Substitutions in an antibody Fv directed against SigE

The target is the ECF RNA polymerase sigma factor SigE from Parabacteroides.

Target sequence: MPAYHDNESDTDVLKDFSEILFSNEETIPSPETEYLRSLVWTELEIALAELPPEQQEIFELTELDGILVKEISKTTGVSVNTLLSRKHYAVEHLRKRLAGLYQDILYS

Starting Fv, numbered sequentially along each chain: VH: EVQLQQSGAELVKPGASVKLSCTASGFTFTTHYMHWVKQRPEQGLEWIGRIFPGVGKTKYDPKFQGKATITADTSSNTAYLQLSSLTSEDTAVYYCARGIYMDYWGQGTTLTVSS VL: DIVLTQSQKFMSTSVGDRVSVTCKASQNIVNTLAWYQQKPGQSPKALIYSASNRYSGVPDRFTGSGSGTDFTLTISNVQSEDLAEYFCQQRGPFSATFGGGTKLEIK

Predicted structure:
């Protein structure tokens, strides 16, 4: 399904935020990096809270907790296609909601 | 009908541990977060943490990290809150609540920590 | 961290009145706020989600309003059974924060 590859630019934005949020301890914390991480976490928290519960849940379980969609499907009984659809809408919402912050980070 | 039935009141001594239970019915237990909330008259409602029973993943308020352990048994549709190293500050009513929206609450369990 | 402040700890009113319970967030939370009612000796009951949406079975005399940092629960035509404590709550995926509560007394 080629339509799902149309999100390549969206993936790049969320990948950059993922690196900010989940950077390994190899980078020694500084006031600037702690401030940036805190800012991104706060905006992510609010953006997620705007989502329907099911979309918020799948994003948290897969992106924050690292659980495979197939495992979630097995234990919850919700189809993989439904879970992927929920995740797609969550990612789209987060990209739009965080777009302004992403620009501020790049050009500040 | 959604129901959250909590275990009965507990009277325990300081330093002990206690395990409170919350049994769910009327909905699919594995697809909803289950939260635990502490209530004291002068401190109000305090969120302790939550579990997603389908995969067993937990999250805690930092204030309760090390104090509280949340587990779930999907075969009995029961969530548990274990509190360790009890002090008088742990005397409270403890509620379980369903879902990110906390739309249904159990009846509460009174815990009294007294020497 | 988000802090919710309910500046009035106690309010007194009469049956038939209109009363407003306020809740202030320490930062913009858009509409991610809920309201709960707790009657004496009972567990909390959900009233409002997403700042203004009533749960099923909640009387329409309960109205939620506001966005950003300032939120209000308005009870019109107060009834004796509305004697309760009212809490606001910010809903978030990483934590939940409650306001300190407002006890409504009926004269």
């Amino acid at each position: 399904m080629p339509a799902y590859h149309d999100n390549e630019s969206d993936t790049d934005v969320l990948k950059d935020f993922s690196e900010i949020l989940f950077s390994n301890e190899e980078t020694i914390p500084s006031p600037e990096t702690e401030y940036l991480r805190s800012l991104v976490w706060t905006e992510l928290e609010i953006a997620l809270a705007e989502l329907p519960p099911e979309q918020q849940e799948i994003f948290e379980l897969t992106e924050l907790d690292g659980i495979l969609v197939k495992e979630i499907s097995k234990t919850t009984g919700v189809s993989v296609n439904t879970l992927l659809s929920r995740k797609h809408y969550a990612v789209e919402h987060l990209r739009k909601r965080l777009a302004g912050l992403y620009q501020d980070i790049l050009y500040s | 009908e959604v129901q959250l039935q909590q275990s009965g009141a507990e009277l325990v001594k300081p330093g002990a541990s206690v395990k409170l239970s919350c049994t769910a019915s009327g909905f699919t237990f594995t697809t909803h977060y289950m939260h635990w909330v502490k209530q004291r008259p002068e401190q109000g409602l305090e969120w302790i943490g939550r579990i997603f029973p389908g995969v067993g993943k937990t999250k805690y308020d930092p204030k309760f990290q090390g104090k509280a352990t949340i587990t779930a048994d999907t075969s009995s549709n029961t969530a548990y809150l274990q509190l360790s190293s009890l002090t008088s500050e742990d005397t409270a009513v403890y509620y379980c609540a369903r879902g990110i929206y906390m739309d249904y609450w159990g009846q509460g369990t009174t815990l009294t920590v007294s020497s | 961290d988000i802090v919710l402040t309910q500046s009035q700890k106690f309010m007194s009113t009469s049956v038939g009145d209109r009363v407003s319970v306020t809740c202030k967030a320490s930062q913009n939370i858009v509409n991610t706020l809920a309201w709960y009612q707790q009657k004496p000796g009972q567990s909390p009951k959900a009233l409002i989600y997403s700042a203004s949406n009533r749960y099923s079975g909640v009387p329409d005399r309960f109205t939620g309003s506001g966005s950003g940092t300032d939120f209000t629960l308005t009870i019109s035509n107060v009834q004796s059974e509305d004697l309760a404590e009212y809490f606001c709550q910010q809903r978030g995926p990483f934590s939940a924060t409650f306001g300190g509560g407002t006890k409504l007394e009926i004269k």

All structures and binding effects described here are computed and have yet to be confirmed by experiment.

1. With light phenylalanine 94 to valine, in CDR-L3, the binder is predicted to rank below its parent, the starting Fv. The phenyl ring lies against target Trp41, Leu44, Glu45, Leu48 and Leu64, a largely hydrophobic helical patch. The mutant cannot be placed reliably on the target, possibly because valine is too short to cover this patch.

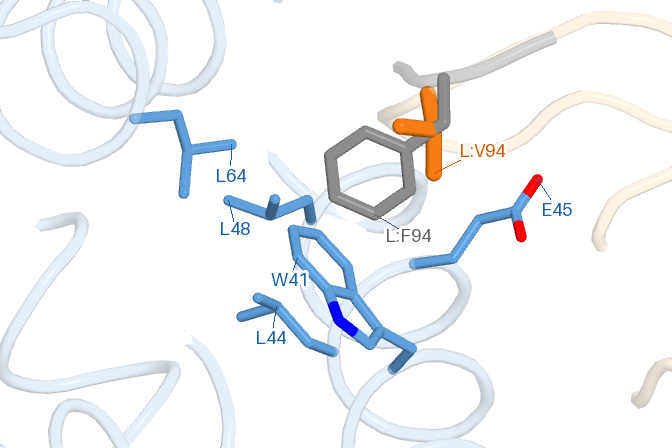
Light phenylalanine 94 (gray) to valine (orange), overlaid on the parent pose, with target Trp41, Leu44, Glu45, Leu48 and Leu64 in blue. Throughout, dashed lines are the polar contacts of just the one model drawn; the text follows the consensus of the predictions, so the two can differ.

2. The light phenylalanine 94 to arginine substitution reduces predicted affinity. A flexible, charged side chain replaces the ring, and no dependable binding mode emerges. This parent appears to rely on the hydrophobic contact, and light Phe94 is kept.

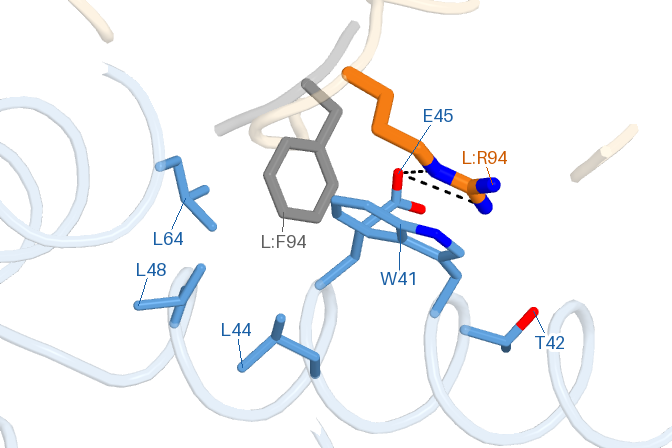
Light phenylalanine 94 to arginine, with target Trp41, Thr42, Leu44, Glu45, Leu48 and Leu64.

3. In this binder, light asparagine 28 to tyrosine, in CDR-L1, is expected to reduce binding. The asparagine only grazes target Ile46, and the geometry of the mutant complex is uncertain, so the contacts do not explain the loss.

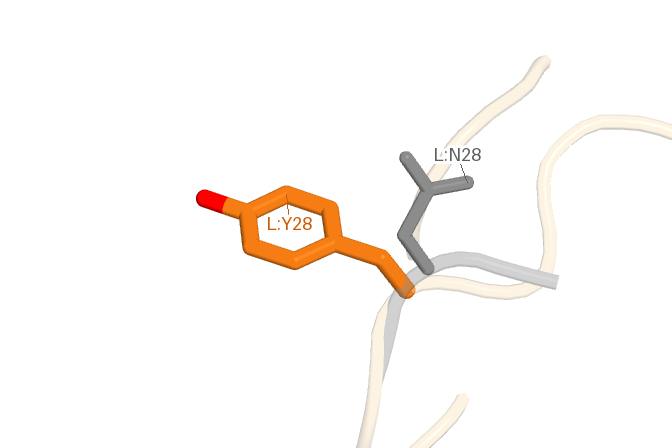
Light asparagine 28 to tyrosine, overlaid on the parent pose, with no target residue near enough to draw.

4. For heavy isoleucine 100 to asparagine, light proline 93 to asparagine and light phenylalanine 94 to valine together, modelled binding gets worse. In the parent, heavy Ile100 in CDR-H3 meets target Pro53 and Gln56, while light Pro93 in CDR-L3 rests against target Glu45, Leu48, Gln56 and Glu60. The mutant has no well-defined placement. Loss of nonpolar surface is a plausible cause, although only the valine has been shown to be unfavorable alone.

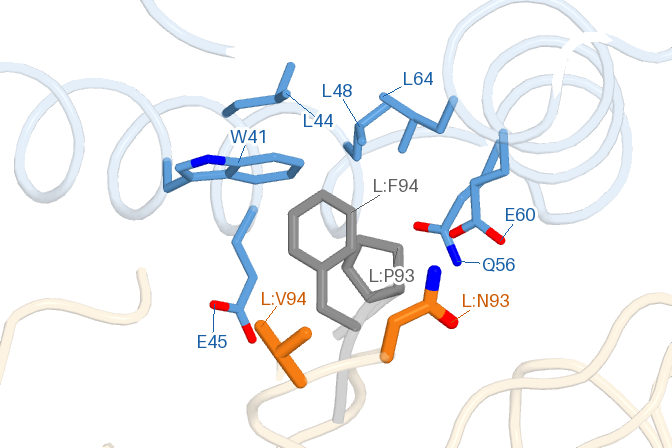
Light phenylalanine 94 to valine and proline 93 to asparagine, overlaid on the parent pose, with target residues including Trp41, Glu45, Leu48 and Glu60.

5. The binder is modified by light valine 30 to threonine, in CDR-L1, and its predicted affinity rises. Valine contacts target Ile46. Threonine keeps that contact and also reaches target Glu50, to which it forms a hydrogen bond. The two side chains have nearly the same shape, so the gain probably comes from offering a hydroxyl to the carboxylate. This mutant becomes the parent.

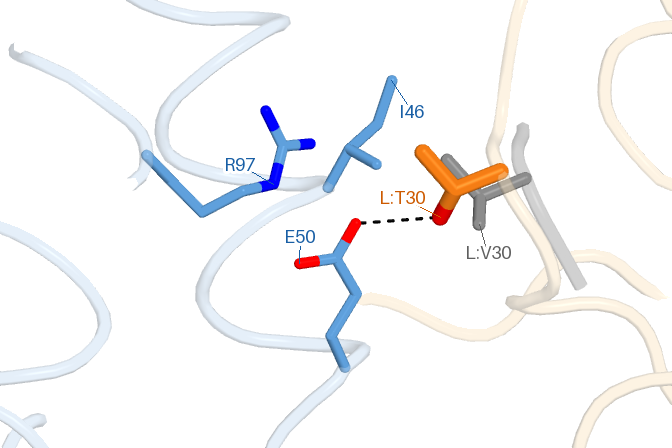
Light valine 30 to threonine, with target Ile46, Glu50 and Arg97.

6. Against the parent, the heavy threonine 31 to arginine mutant, altered in CDR-H1, wins on computed affinity. Threonine touches only target Thr76, whereas arginine also hydrogen-bonds to that residue's backbone and extends to target Val78 in the adjoining loop. Nearby, heavy Thr30 replaces heavy Gly54 as the hydrogen-bond partner of target Thr75, and heavy Thr30 and Val55 both settle against that residue. The long side chain seems well suited to engaging the end of this helix, and it is carried forward.

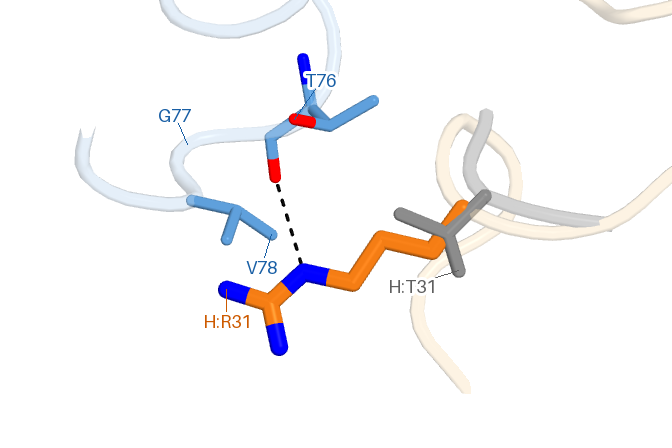
Heavy threonine 31 to arginine, with target Thr76, Gly77 and Val78.

7. With heavy arginine 31 to asparagine, the binder is expected to rank below the parent. Asparagine still touches target Thr76 but loses the backbone hydrogen bond and the contact with target Val78, and the contacts around target Thr75 revert to their earlier arrangement. A polar group evidently does not suffice without the reach or charge of arginine.

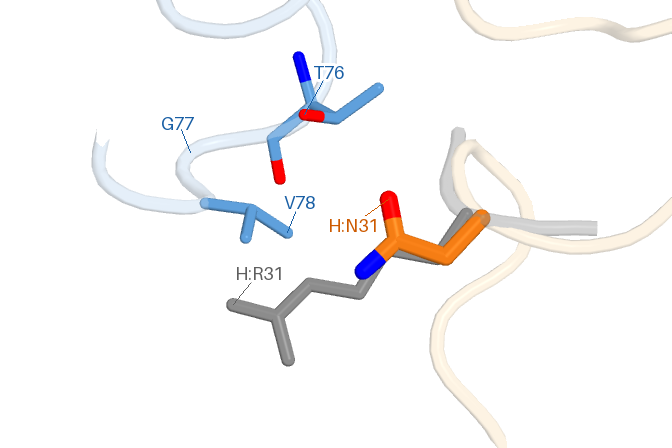
Heavy arginine 31 to asparagine, with target Thr76, Gly77 and Val78.

8. The combined substitutions heavy tyrosine 33 to asparagine, heavy isoleucine 100 to lysine and light asparagine 28 to valine sharply reduce predicted affinity. In the parent, heavy Tyr33 in CDR-H1 lies against target Glu57 and hydrogen-bonds to target Glu60. Heavy Ile100 covers target Pro53, Gln56 and Glu57, and light Asn28 is peripheral. No credible complex is obtained. Disruption of the central heavy-chain contacts is a likely cause, but the individual effects cannot be separated.

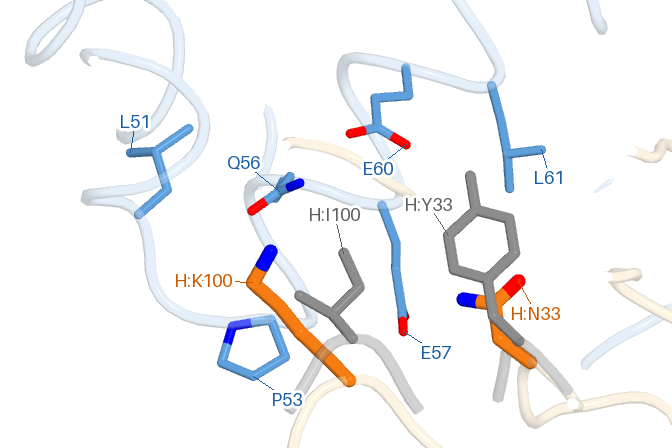
Heavy isoleucine 100 to lysine and tyrosine 33 to asparagine, overlaid on the parent pose, with target residues including Pro53, Gln56, Glu57 and Glu60.

9. In this binder, heavy arginine 31 to aspartate greatly reduces modelled binding. The arginine that engages target Thr76 and Val78 is gone, and the mutant's position is unresolved. Aspartate is short, its side chain cannot donate a hydrogen bond to a backbone carbonyl, and its charge may be repelled by this acidic face of the target.

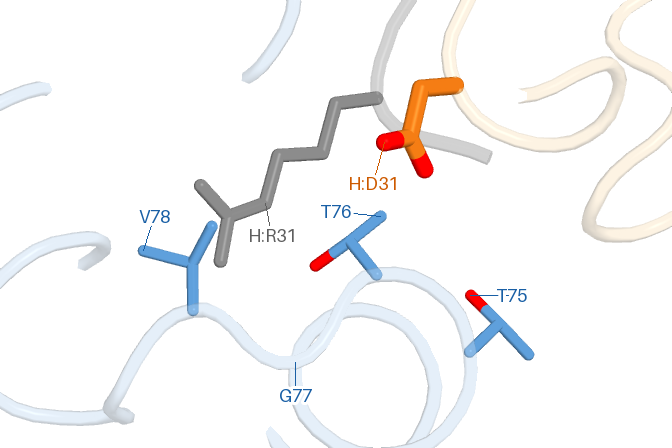
Heavy arginine 31 to aspartate, with target Thr75, Thr76, Gly77 and Val78.

10. When heavy arginine 31 to proline is combined with light arginine 91 to proline and light proline 93 to lysine, predicted binding gets far worse. The substitutions remove the side chains that hydrogen-bond to the target backbone at Thr76 (heavy Arg31) and Ala49 (light Arg91, in CDR-L3). They also remove the ring that meets target Glu45, Leu48 and Glu60. Adding and removing prolines may reshape both loops, but the mutant structure is unreliable and no single cause can be assigned.

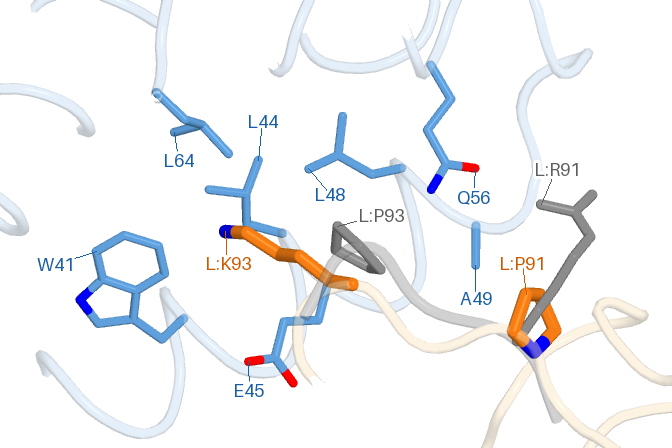
Light proline 93 to lysine and arginine 91 to proline, overlaid on the parent pose, with target residues including Glu45, Leu48, Ala49 and Gln56.

11. The binder is modified by heavy arginine 31 to threonine, heavy glycine 54 to alanine and light arginine 91 to histidine, and its computed affinity falls. Heavy Thr31 retains only a contact with target Thr76, and light His91 brushes target Ala49 without the former hydrogen bond. Heavy Ala54 in CDR-H2 gains contact with target Thr75, while heavy Thr30 and Val55 lose theirs. Added packing by light Pro93 and Phe94 apparently does not compensate. The result is consistent with reversal of mutant 6, though the other substitutions may contribute.

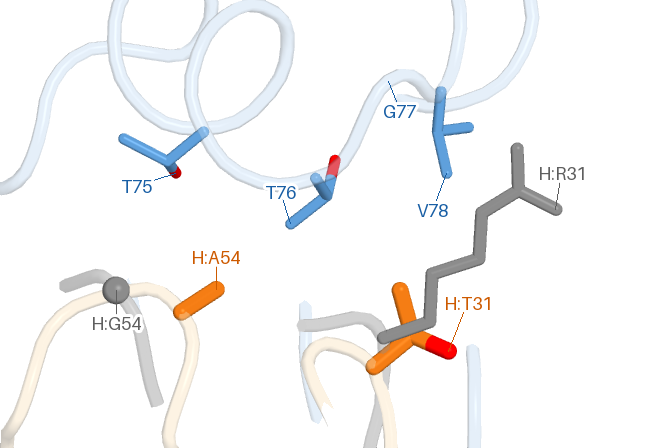
Heavy arginine 31 to threonine and glycine 54 to alanine, with target Thr75, Thr76, Gly77 and Val78.

12. Against the parent, the heavy phenylalanine 52 to tyrosine mutant, altered in CDR-H2, roughly ties on predicted affinity. Either ring lies against target Glu57 and Leu61, which may account for the tolerance. Tyrosine gives up target Thr76, and neighboring residues lose some packing at target Thr75 and Ile67, while heavy Gly54 regains its hydrogen bond to target Thr75. The parent is retained.

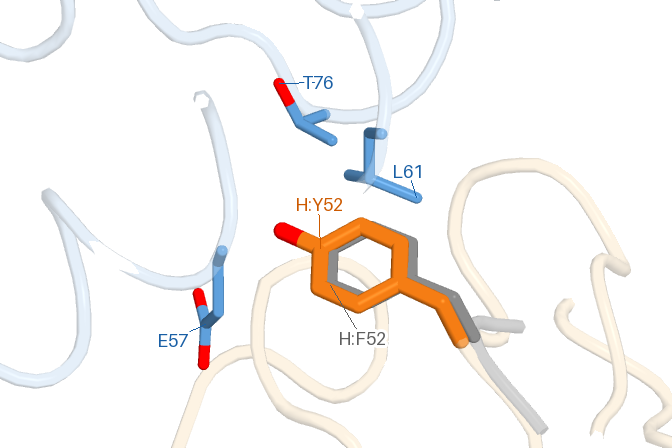
Heavy phenylalanine 52 to tyrosine, with target Glu57, Leu61 and Thr76.

13. With light phenylalanine 94 to leucine, the binder is predicted to rank alongside the parent. Here phenylalanine contacts target Trp41, Glu45 and Leu64, and leucine keeps the first two. A sizeable aliphatic side chain seems adequate in this background, but it is not adopted.

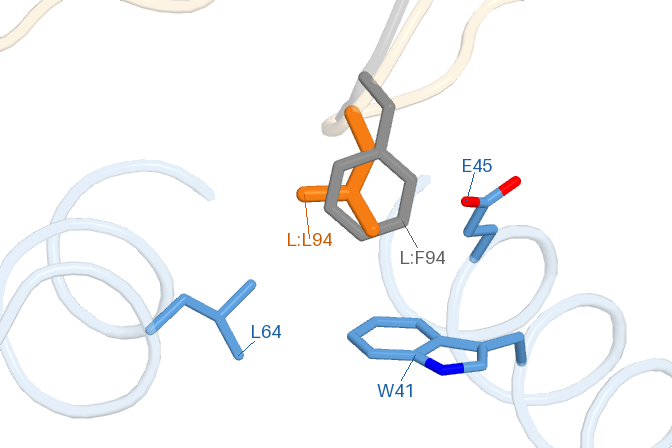
Light phenylalanine 94 to leucine, with target Trp41, Glu45 and Leu64.

14. The heavy arginine 31 to glutamate substitution strongly reduces expected affinity. Glutamate still touches target Thr76, but the backbone hydrogen bond and the target Val78 contact are lost, as are the contacts of heavy Thr30 and Val55 with target Thr75. Asparagine loses the same contacts at a smaller cost, so the large penalties for both acidic residues suggest that negative charge is itself unfavorable here.

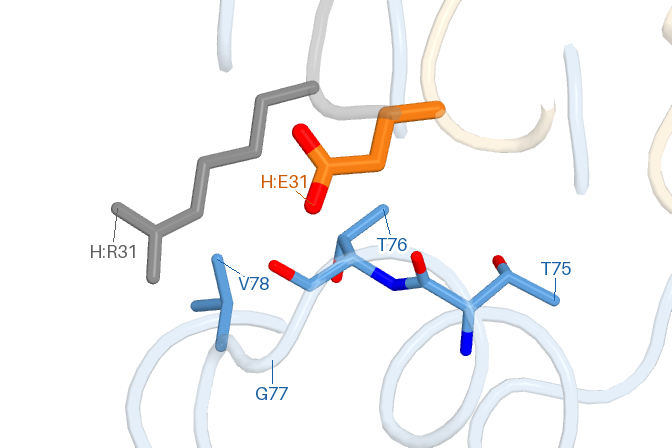
Heavy arginine 31 to glutamate, with target Thr75, Thr76, Gly77 and Val78.

15. In the current parent, light phenylalanine 94 to arginine does not appreciably alter modelled binding. Arginine leaves target Trp41 and Glu45, stays against target Leu64 and forms a salt bridge with target Asp65, which may offset the lost packing. Light Ile29 also parts from target Ile46. The same substitution is unfavorable in mutant 2, so light Thr30 and heavy Arg31 may have made the interface less dependent on the ring. Phenylalanine is retained.

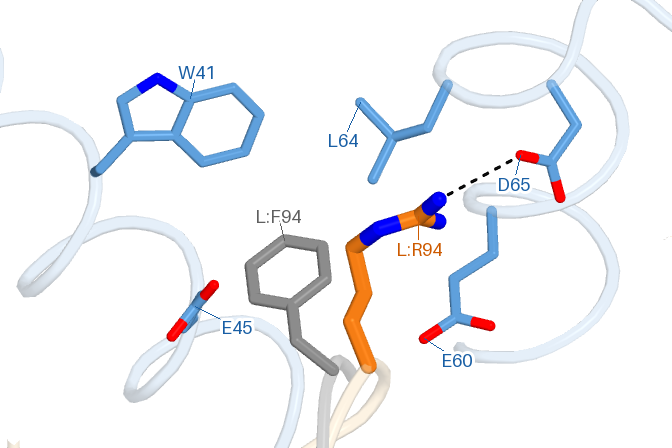
Light phenylalanine 94 to arginine, with target Trp41, Glu45, Glu60, Leu64 and Asp65.

16. For heavy phenylalanine 52 to tyrosine, heavy lysine 57 to valine and light proline 93 to serine together, predicted binding gets better. Heavy Tyr52 keeps target Glu57 and Leu61, leaves target Thr76 and now hydrogen-bonds to target Glu57. Heavy Val57 in CDR-H2 contacts target Asp65 and Ile67, as lysine does. Light Ser93 stays against target Glu45 and Leu48 and adds a hydrogen bond to target Glu60. Light Ile29 loses its contact with target Ile46, and light Arg91 its hydrogen bond to target Ala49. The new hydroxyl-carboxylate pairs plausibly outweigh these losses, but tyrosine alone is neutral and neither other substitution is isolated. All three are carried forward.

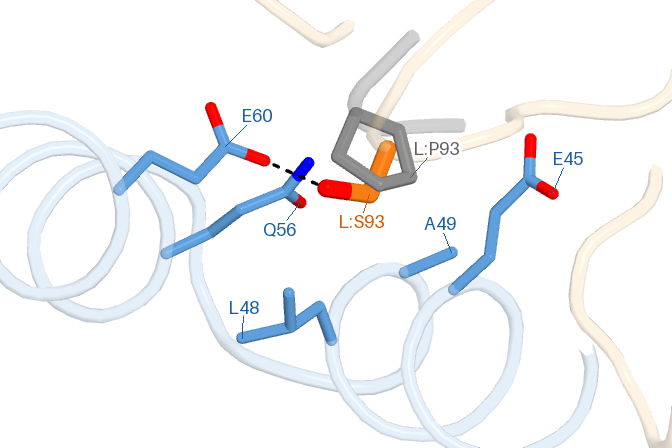
Light proline 93 to serine, with target Glu45, Leu48, Ala49, Gln56 and Glu60.

17. The binder is modified by heavy threonine 30 to glycine, heavy tyrosine 52 to glutamate and light threonine 32 to serine, and its computed affinity falls steeply. In the parent, heavy Thr30 in CDR-H1 hydrogen-bonds to the backbone of target Thr75, heavy Tyr52 engages target Glu57 and Leu61, and light Thr32 in CDR-L1 meets target Ala49 and Glu50. The mutant yields no trustworthy complex. A carboxylate beside target Glu57 would probably be repelled, and trimming the threonines may add to the cost.

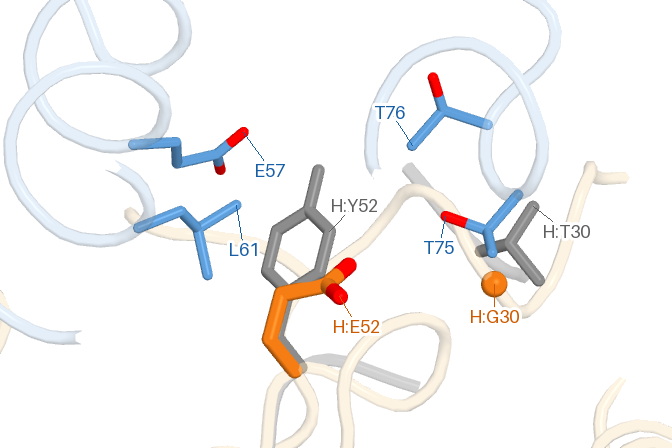
Heavy tyrosine 52 to glutamate and threonine 30 to glycine, overlaid on the parent pose, with target Glu57, Leu61, Thr75 and Thr76.

18. Against the parent, the heavy tyrosine 101 to arginine mutant, altered in CDR-H3, roughly ties on predicted affinity. Both side chains rest on target Pro53, and arginine gains no salt bridge. This contact does not appear to require an aromatic ring, and the parent is kept.

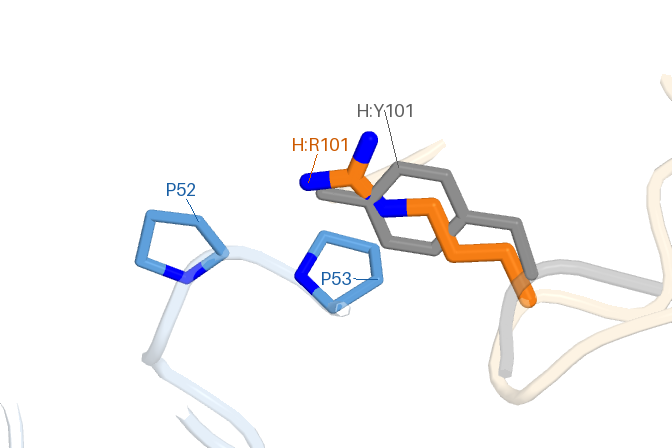
Heavy tyrosine 101 to arginine, with target Pro52 and Pro53.

The best design overall is mutant 16, which has a confidently modelled interface and is predicted to bind far better than the starting Fv. It differs from the start at heavy Arg31, Tyr52 and Val57 and light Thr30 and Ser93.

Final sequence: VH: EVQLQQSGAELVKPGASVKLSCTASGFTFTRHYMHWVKQRPEQGLEWIGRIYPGVGVTKYDPKFQGKATITADTSSNTAYLQLSSLTSEDTAVYYCARGIYMDYWGQGTTLTVSS VL: DIVLTQSQKFMSTSVGDRVSVTCKASQNITNTLAWYQQKPGQSPKALIYSASNRYSGVPDRFTGSGSGTDFTLTISNVQSEDLAEYFCQQRGSFSATFGGGTKLEIK

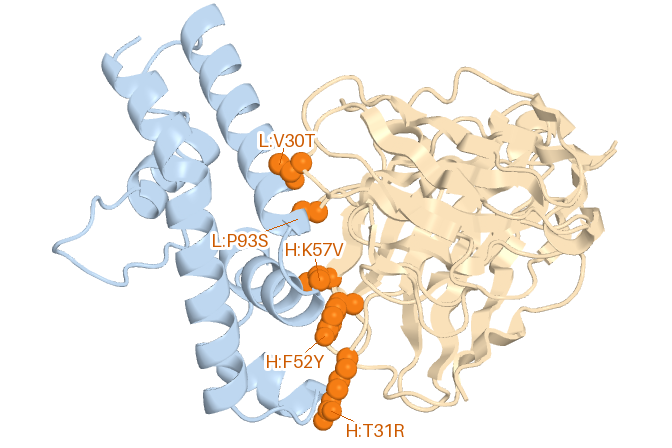
The final complex, with the target in pale blue, the binder in pale orange and the side chains that differ from the start as orange spheres.

The predictions favor a binder that offers hydrogen-bond donors to the acidic helices of SigE. Hydroxyl-bearing residues recur in this role: light Thr30 pairs with target Glu50, light Ser95 with target Glu45, heavy Tyr52 with target Glu57, and heavy Tyr33 and light Ser93 with target Glu60, which also forms a salt bridge with heavy Arg50. At heavy position 31, they favor a long, positively charged donor that reaches the backbone of target Thr76, supported by heavy Thr30 at target Thr75.

Nonpolar packing completes the interface, with light Phe94 on the patch around target Trp41 and Leu64, an aromatic ring at heavy position 52 against target Leu61, and heavy Ile100 against target Pro53. Light position 94 tolerates leucine or arginine in a background carrying light Thr30 and heavy Arg31, and heavy position 101 accepts arginine, in each case without gain. The predictions disfavor shorter and especially acidic residues at heavy position 31 and, in the starting background, valine or arginine at light position 94 and tyrosine at light position 28. Combinations that replace heavy Tyr33 or Ile100, or place glutamate at heavy position 52, are also disfavored, although those substitutions are not assessed individually.